Biochemist: Which surface of the target does this binder cover?

Structural biologist: A patch of strands and adjoining loops on a prolyl 4-hydroxylase from Comamonadaceae. All structures and effects on binding here are computed from a model's assessment of the interface, not measured.

Biochemist: The target sequence is: MVEALRARVAGLDWADIAAQLDAEGCAVLSGLLDAAQVRALAALCGQPGLWPGWVAALQAALYARLVPVANAWGARLARPVRHPAALVRGGDPRPHCLRTGDDLPLQHGSEEAQAFPLQLDILLSTPGEDFTGGAMVLTEQRPRMQSRPIVLPLRCSDIALFAVAERPHAGTRGDYTVRLRHGIARVRSGQRLGLALRLDKAV

The starting minibinder is: MLEKKIRKRAKKAKKKFPDHKIEVTVYDENVASIYVTRPDKSVQLQLIFDADGDLLLVLIIINGELEETNLTFEELGLDD

The predicted pose of the binder on its target:
Amino acid sequence: MVEALRARVAGLDWADIAAQLDAEGCAVLSGLLDAAQVRALAALCGQPGLWPGWVAALQAALYARLVPVANAWGARLARPVRHPAALVRGGDPRPHCLRTGDDLPLQHGSEEAQAFPLQLDILLSTPGEDFTGGAMVLTEQRPRMQSRPIVLPLRCSDIALFAVAERPHAGTRGDYTVRLRHGIARVRSGQRLGLALRLDKAV
Amino acid sequence: MLEKKIRKRAKKAKKKFPDHKIEVTVYDENVASIYVTRPDKSVQLQLIFDADGDLLLVLIIINGELEETNLTFEELGLDD
Repeated sequence: MVEALRARVAGLDWADIAAQLDAEGCAVLSGLLDAAQVRALAALCGQPGLWPGWVAALQAALYARLVPVANAWGARLARPVRHPAALVRGGDPRPHCLRTGDDLPLQHGSEEAQAFPLQLDILLSTPGEDFTGGAMVLTEQRPRMQSRPIVLPLRCSDIALFAVAERPHAGTRGDYTVRLRHGIARVRSGQRLGLALRLDKAV
Repeated sequence: MLEKKIRKRAKKAKKKFPDHKIEVTVYDENVASIYVTRPDKSVQLQLIFDADGDLLLVLIIINGELEETNLTFEELGLDD
């Protein structure tokens, strides 16, 4: 299981993913989890601290691929922190179950230089069947401009990959800083189940 | 069509808030905004819509600082 998962992570088009992150601050990762893995995660969301070992392997594999992006962003923002090449122990996954009327308010991650600038969120339920509404939304704020929203088109098992605090953006006169927020829009019907997969060290 | 739906809603907003600046931005086929800005620019609402033209979020910006809210169309007086 772990070796097959590592192979699926390695098989993603990381050059394209890095380009999407540089352009939009986000990407959708598909095909990493099968239906049985999704059911296992969904079943464990009520039981914190019981995550299977392959979850840690997934965290570590994705982290290793994202370190070059994180380091390049730090350099472009004049924050030359080199993130560790490997994630020894990631933070515990954080489930979120959103019922009708619930949301996750827009939030902004840590701007500390050592903070990892990207997060993951796994959709564990099926849009249109298990819930309606509940879209994953980013907003980006460029200097002296209106906030720009981005809607991530997630299907069950997809993993949202997104910037959480600040990222560089290429401008005509060099890089400028873009501030990111992320959240989940109001669930209009049903229940939306998701799992935040952390790329920062365990506390 | 998303743009047509959103521009129709913007016209209703202009009727209810004739002194406010109303702007429509369609970013792609999946998301659009209506911005409603007070004449003194101290307060701006950003209404964010999905591909179906359903309201996703309402953001309140006060003096350039975001104050997120979960207002509905009814609370804004923009319901159909």

It has 80 residues, so numbers above 100 belong to the target. What happens with Y35L, I48V and E68F?

Structural biologist: Tyr35 touches Gln146 and hydrogen-bonds to Ser147's backbone, while Ile48 meets Pro149. Glu68 lies against Pro105 and Leu106, bonding to the latter's backbone, near the like-charged Asp103. The variant scores below the start. Phe68 keeps those neighbors, but both backbone bonds disappear, and no single replacement can be blamed.

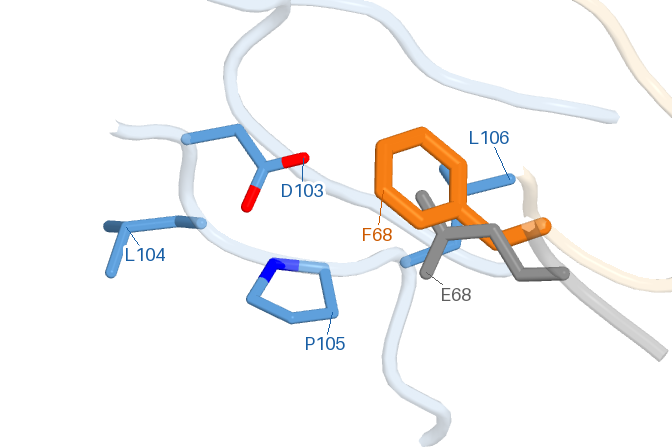
E68F beside Asp103, Pro105 and Leu106, with the old side chain gray, the new one orange and target residues blue. Here and below, any dashes link polar atoms that lie close in one sampled model; some don't hold up in repeat predictions, and the text doesn't count them.

Biochemist: And Y35F, L56A and L66G?

Structural biologist: These strand residues contact Gln146 and Ser147, Ala185, and Arg181, respectively. The calculation favors the variant, which becomes the parent sequence. Phe35 retains Gln146, so the tyrosine's hydrogen bond seems dispensable. Ala56 only grazes the target, and Gly66 bonds to Arg181 through its backbone, perhaps because removing the side chain allows a closer approach.

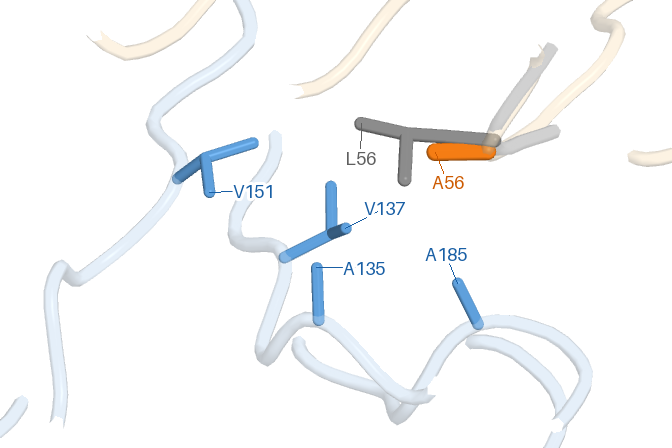
L56A with Val137 and Ala185.

Biochemist: What about Q44M, D50Y and E68Y?

Structural biologist: Gln44 brushes Gln146, loop residue Asp50 forms a salt bridge with Arg188, and Glu68 holds Leu106's backbone. This scores far below the parent sequence. Met44 meets Gln146, Tyr50 reaches Ala135 and Val151, and Tyr68 bonds to Asp103, apparently too little to repay the lost bridge and backbone bond.

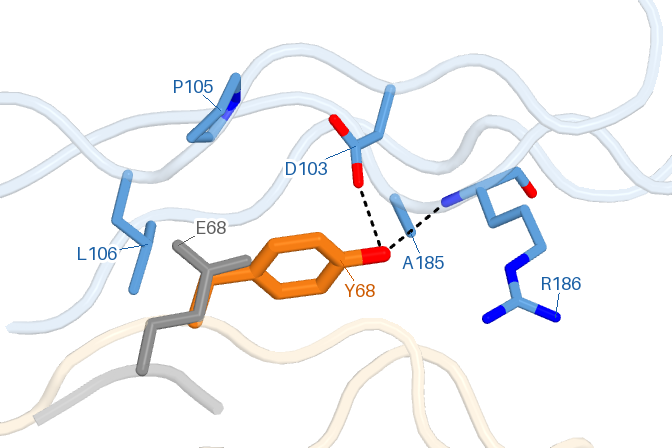
E68Y among Asp103, Pro105 and Leu106.

Biochemist: Suppose E68Y comes with G64L and E67D?

Structural biologist: Glu68 starts beside Leu106, Gly64 skims Gln141 and Met145, and Glu67 skims Arg181. The combination is predicted to be tolerated, without displacing the parent sequence. The binder shifts, placing Tyr68 against Arg144, Met145 and Gln146, while Leu64 and Asp67 make no lasting contact. New bonds from Asn70 may compensate.

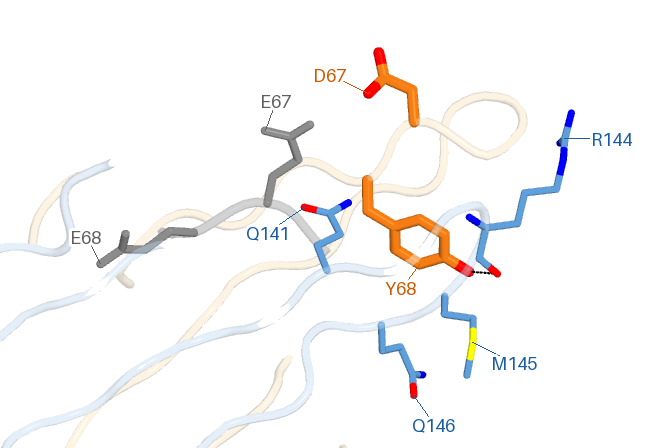
E68Y and E67D with Arg144, Met145 and Gln146, the old binder overlaid on the new pose.

Biochemist: How do Y27F, G64V and E68H fare?

Structural biologist: Tyr27, on the first strand, rests against Arg148 and Pro149, with Gly64 and Glu68 placed as before. The variant is expected to reduce affinity. Phe27 keeps both partners and Val64 finds none, but the binder moves, and His68 bonds to Met145's backbone. That arrangement may fit less well.

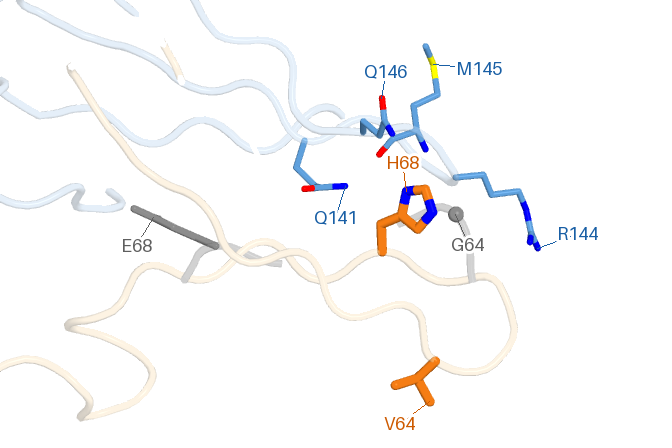
E68H and G64V with Gln141 and Met145, the old binder overlaid on the new pose.

Biochemist: And N30Y, G66E and E68D?

Structural biologist: Loop residue Asn30 touches Val151 and Pro153, while Gly66 bonds to Arg181 and Glu68 to Leu106. This scores about level, so the parent sequence stays. Tyr30 keeps its neighbors, and Glu66 pairs with Arg181 and bonds to Ser147. The shorter Asp68 loses the backbone bond, possibly cancelling those gains.

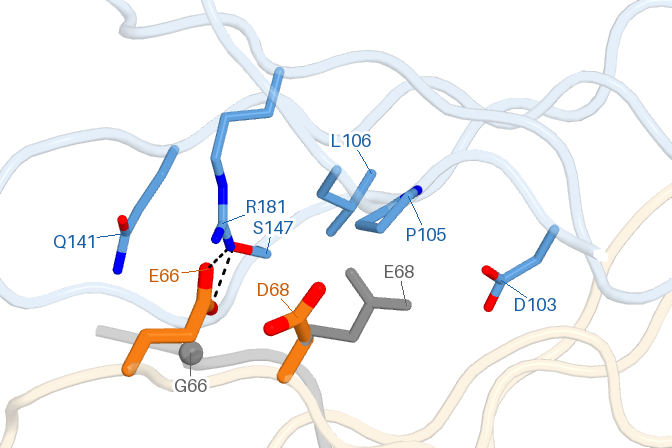
E68D and G66E with Leu106, Ser147 and Arg181.

Biochemist: What do F35M, L59Y and E65F do?

Structural biologist: Phe35 leans on Gln146, Leu59 lightly touches Leu106, Thr139, Ser147 and Arg181, and Glu65 has no stable partner. The calculation strongly disfavors this variant. Met35 retains Gln146, neither new ring gains a firm contact, and Glu68 leaves Pro105. These modest changes don't explain so large a drop.

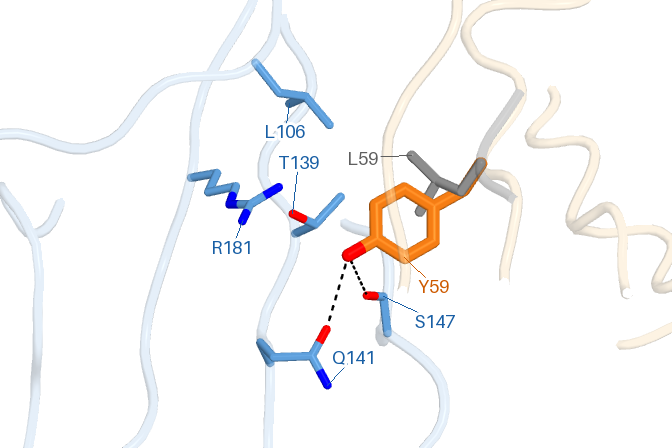
L59Y near Ser147 and Arg181.

Biochemist: What about Q46F, L59F and E68M?

Structural biologist: Gln46, on the third strand, hydrogen-bonds to Ser147, Leu59 sits loosely nearby, and Glu68 bonds to Leu106. The set is predicted to be very damaging. Both phenylalanines reach Pro149 and Met68 stays by Leu106, but the binder shifts, pulling Tyr27 off Arg148 and Pro149. Nonpolar side chains cannot supply the hydrogen bonds that probably help position it.

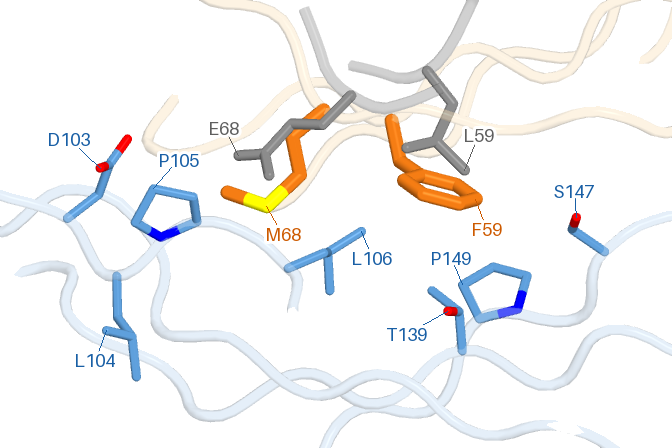
E68M and L59F with Pro105, Leu106, Thr139 and Pro149.

Biochemist: And Y27D, N30L and L59Q?

Structural biologist: Tyr27 covers Arg148 and Pro149, Asn30 meets Val151 and Pro153, and Leu59 makes only glancing contacts. Affinity is expected to fall sharply. Asp27 forms a salt bridge with Arg148 and Gln59 bonds to Arg181, while Leu30 hardly reaches Val151. The new polar contacts may not make up for uncovering the prolines.

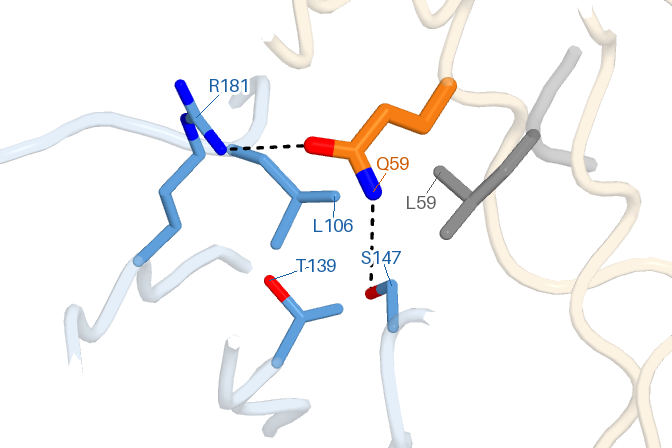
L59Q with Leu106 and Arg181.

Biochemist: What if Y27D accompanies E67K and E68S?

Structural biologist: Besides Tyr27's contacts, that involves Glu67's slight touch on Arg181 and Glu68's hold on Pro105 and Leu106. The variant scores far below the parent sequence. Ser68 keeps the backbone bond, Lys67 still grazes Arg181, and Asp27 pairs with Arg148, but the binder moves and Asp54 loses Arg188. The missing ring is a shared suspect, though never isolated.

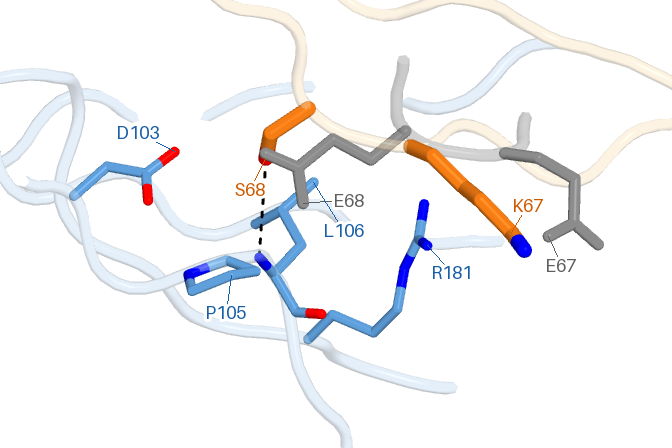
E68S and E67K with Pro105, Leu106 and Arg181.

Biochemist: How about V31M, F35N and Q46H?

Structural biologist: Val31 nestles against Pro149 and Val151, Phe35 against Gln146, and Gln46 bonds to Ser147. This is heavily disfavored by the calculation. In a shifted pose, Met31 contacts Ile150 and Val151, Asn35 disengages, and His46 merely brushes Gln146. Tyr27 also loses its partners, suggesting that the fit is disrupted across several strands.

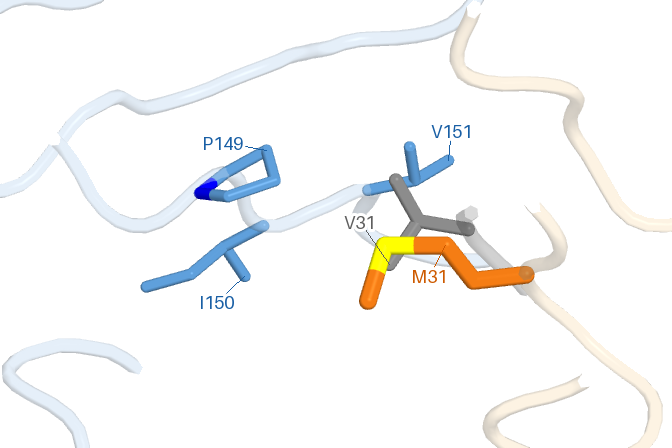
V31M beside Pro149, Ile150 and Val151.

Biochemist: And E3L, L57V and I61Y?

Structural biologist: On the fourth strand, Leu57 touches Leu106, while Ile61 has no steady partner, nor does Glu3 in the helix. These replacements are predicted to be advantageous and enter the parent sequence. Val57 contacts both Leu106 and Val137. Tyr61 lies against Gln146 and bonds to Ser147's backbone, which isoleucine's side chain cannot do. Either could explain the gain, whereas Leu3 remains unengaged.

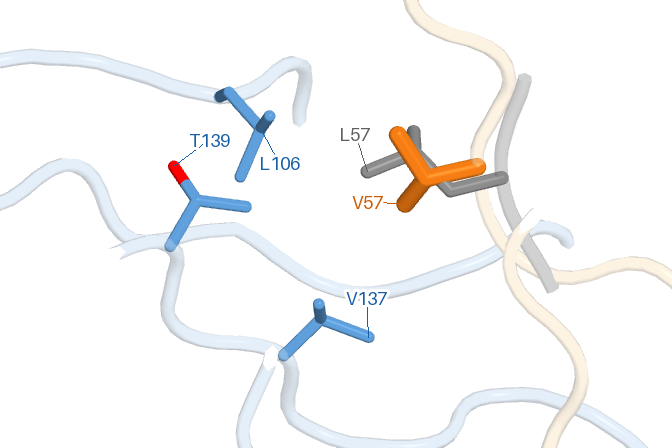
L57V with Leu106, Val137 and Thr139.

Biochemist: What follows from Q44H, I48M and D50S?

Structural biologist: Gln44 now bonds to Gln146, Ile48 touches Pro149, and Asp50 pairs with Arg188. The variant is expected to reduce affinity greatly. His44 keeps the bond and Met48 adds Thr139, but Ser50 trades the salt bridge for contact with Val151. As with D50Y, the lost charge is a plausible cause.

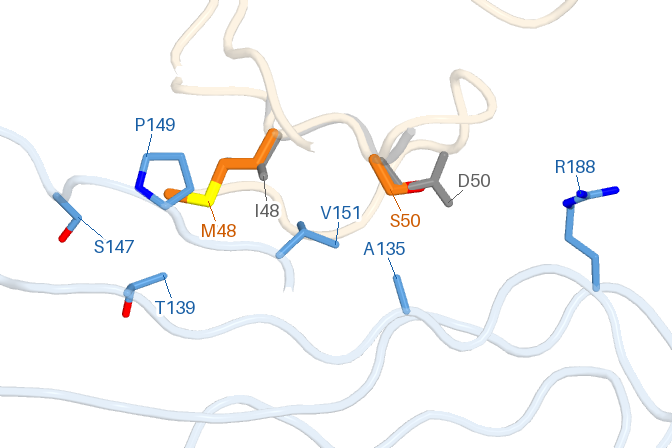
I48M and D50S with Thr139, Pro149, Val151 and Arg188.

Biochemist: What about K12E, N30Y and D54R?

Structural biologist: Helical Lys12 lacks a target partner, Asn30 meets Val151, and Asp54 pairs with Arg188. The calculation is indifferent, and the parent sequence stands. Glu12 stays free and Tyr30 adds Pro153. Arg54 sits against Arg188 despite their like charges, and Asp50 and Asp52 lose their bridges. Asp80 and Leu55's backbone engage Arg188 instead, perhaps compensating.

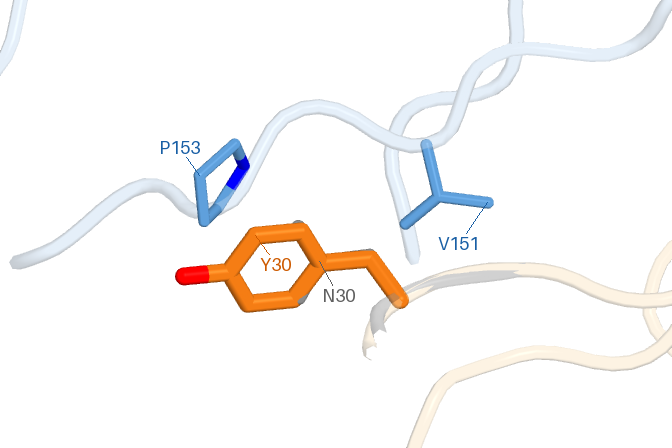
N30Y beside Val151 and Pro153.

Biochemist: And I22V, E23S and G66L?

Structural biologist: Ile22 and Glu23, on the first strand, make no persistent contact, and Gly66 now just skims Gln141 and Arg181. This scores about the same and is not carried forward. Val22 and Ser23 remain unengaged. Leu66 meets Gln141 and Asn70 gains Pro105 while Glu68 releases Leu106, possibly an even trade.

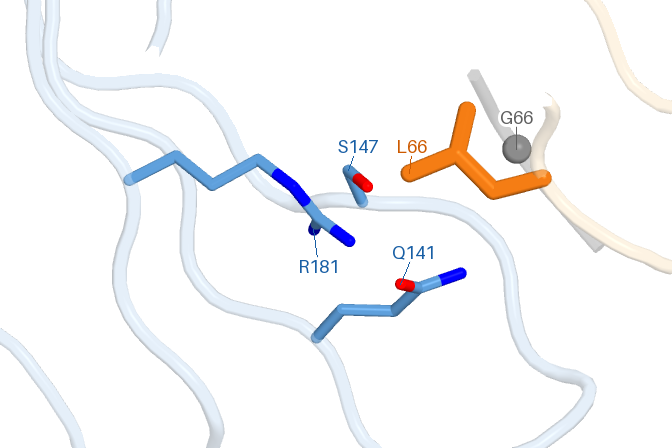
G66L with Gln141, Ser147 and Arg181.

Biochemist: Which design is best overall?

Structural biologist: The one combining Y35F, L56A and L66G with E3L, L57V and I61Y. It scores far above the start, with a confidently predicted interface: MLLKKIRKRAKKAKKKFPDHKIEVTVYDENVASIFVTRPDKSVQLQLIFDADGDLAVVLIYINGEGEETNLTFEELGLDD

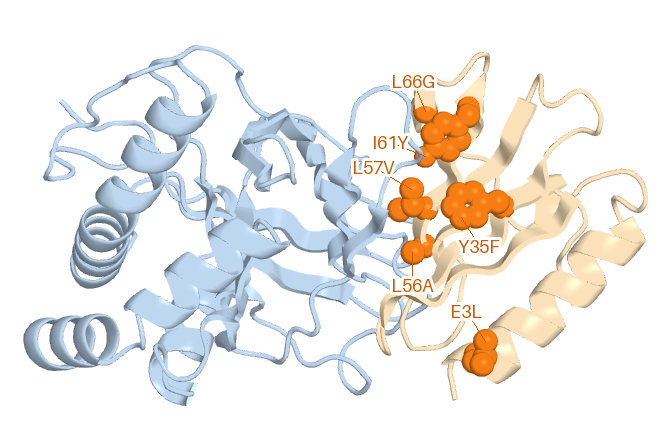
The final complex, with the target pale blue, the binder pale orange and side chains differing from the start as orange spheres.

Biochemist: So what does this target want from a binder?

Structural biologist: The predictions favor nonpolar cover over Pro149 and Val151, from a ring at binder position 27 and branched side chains at 31 and 48, with a compact Val57 against Leu106 and Val137. Around Gln146 and Ser147, they favor aromatics at 35 and 61 and hydrogen bonds from Gln44, Gln46 and Tyr61. Arg188 suits acidic partners, here Asp50, Asp52 and Asp54. Glu68 holds Leu106, though some variants lose that contact without penalty.

They argue against aspartate at 27, replacing Gln46 with a ring, and removing Asp50's bridge without compensation. Because the replacements come in groups, each of these preferences remains an inference.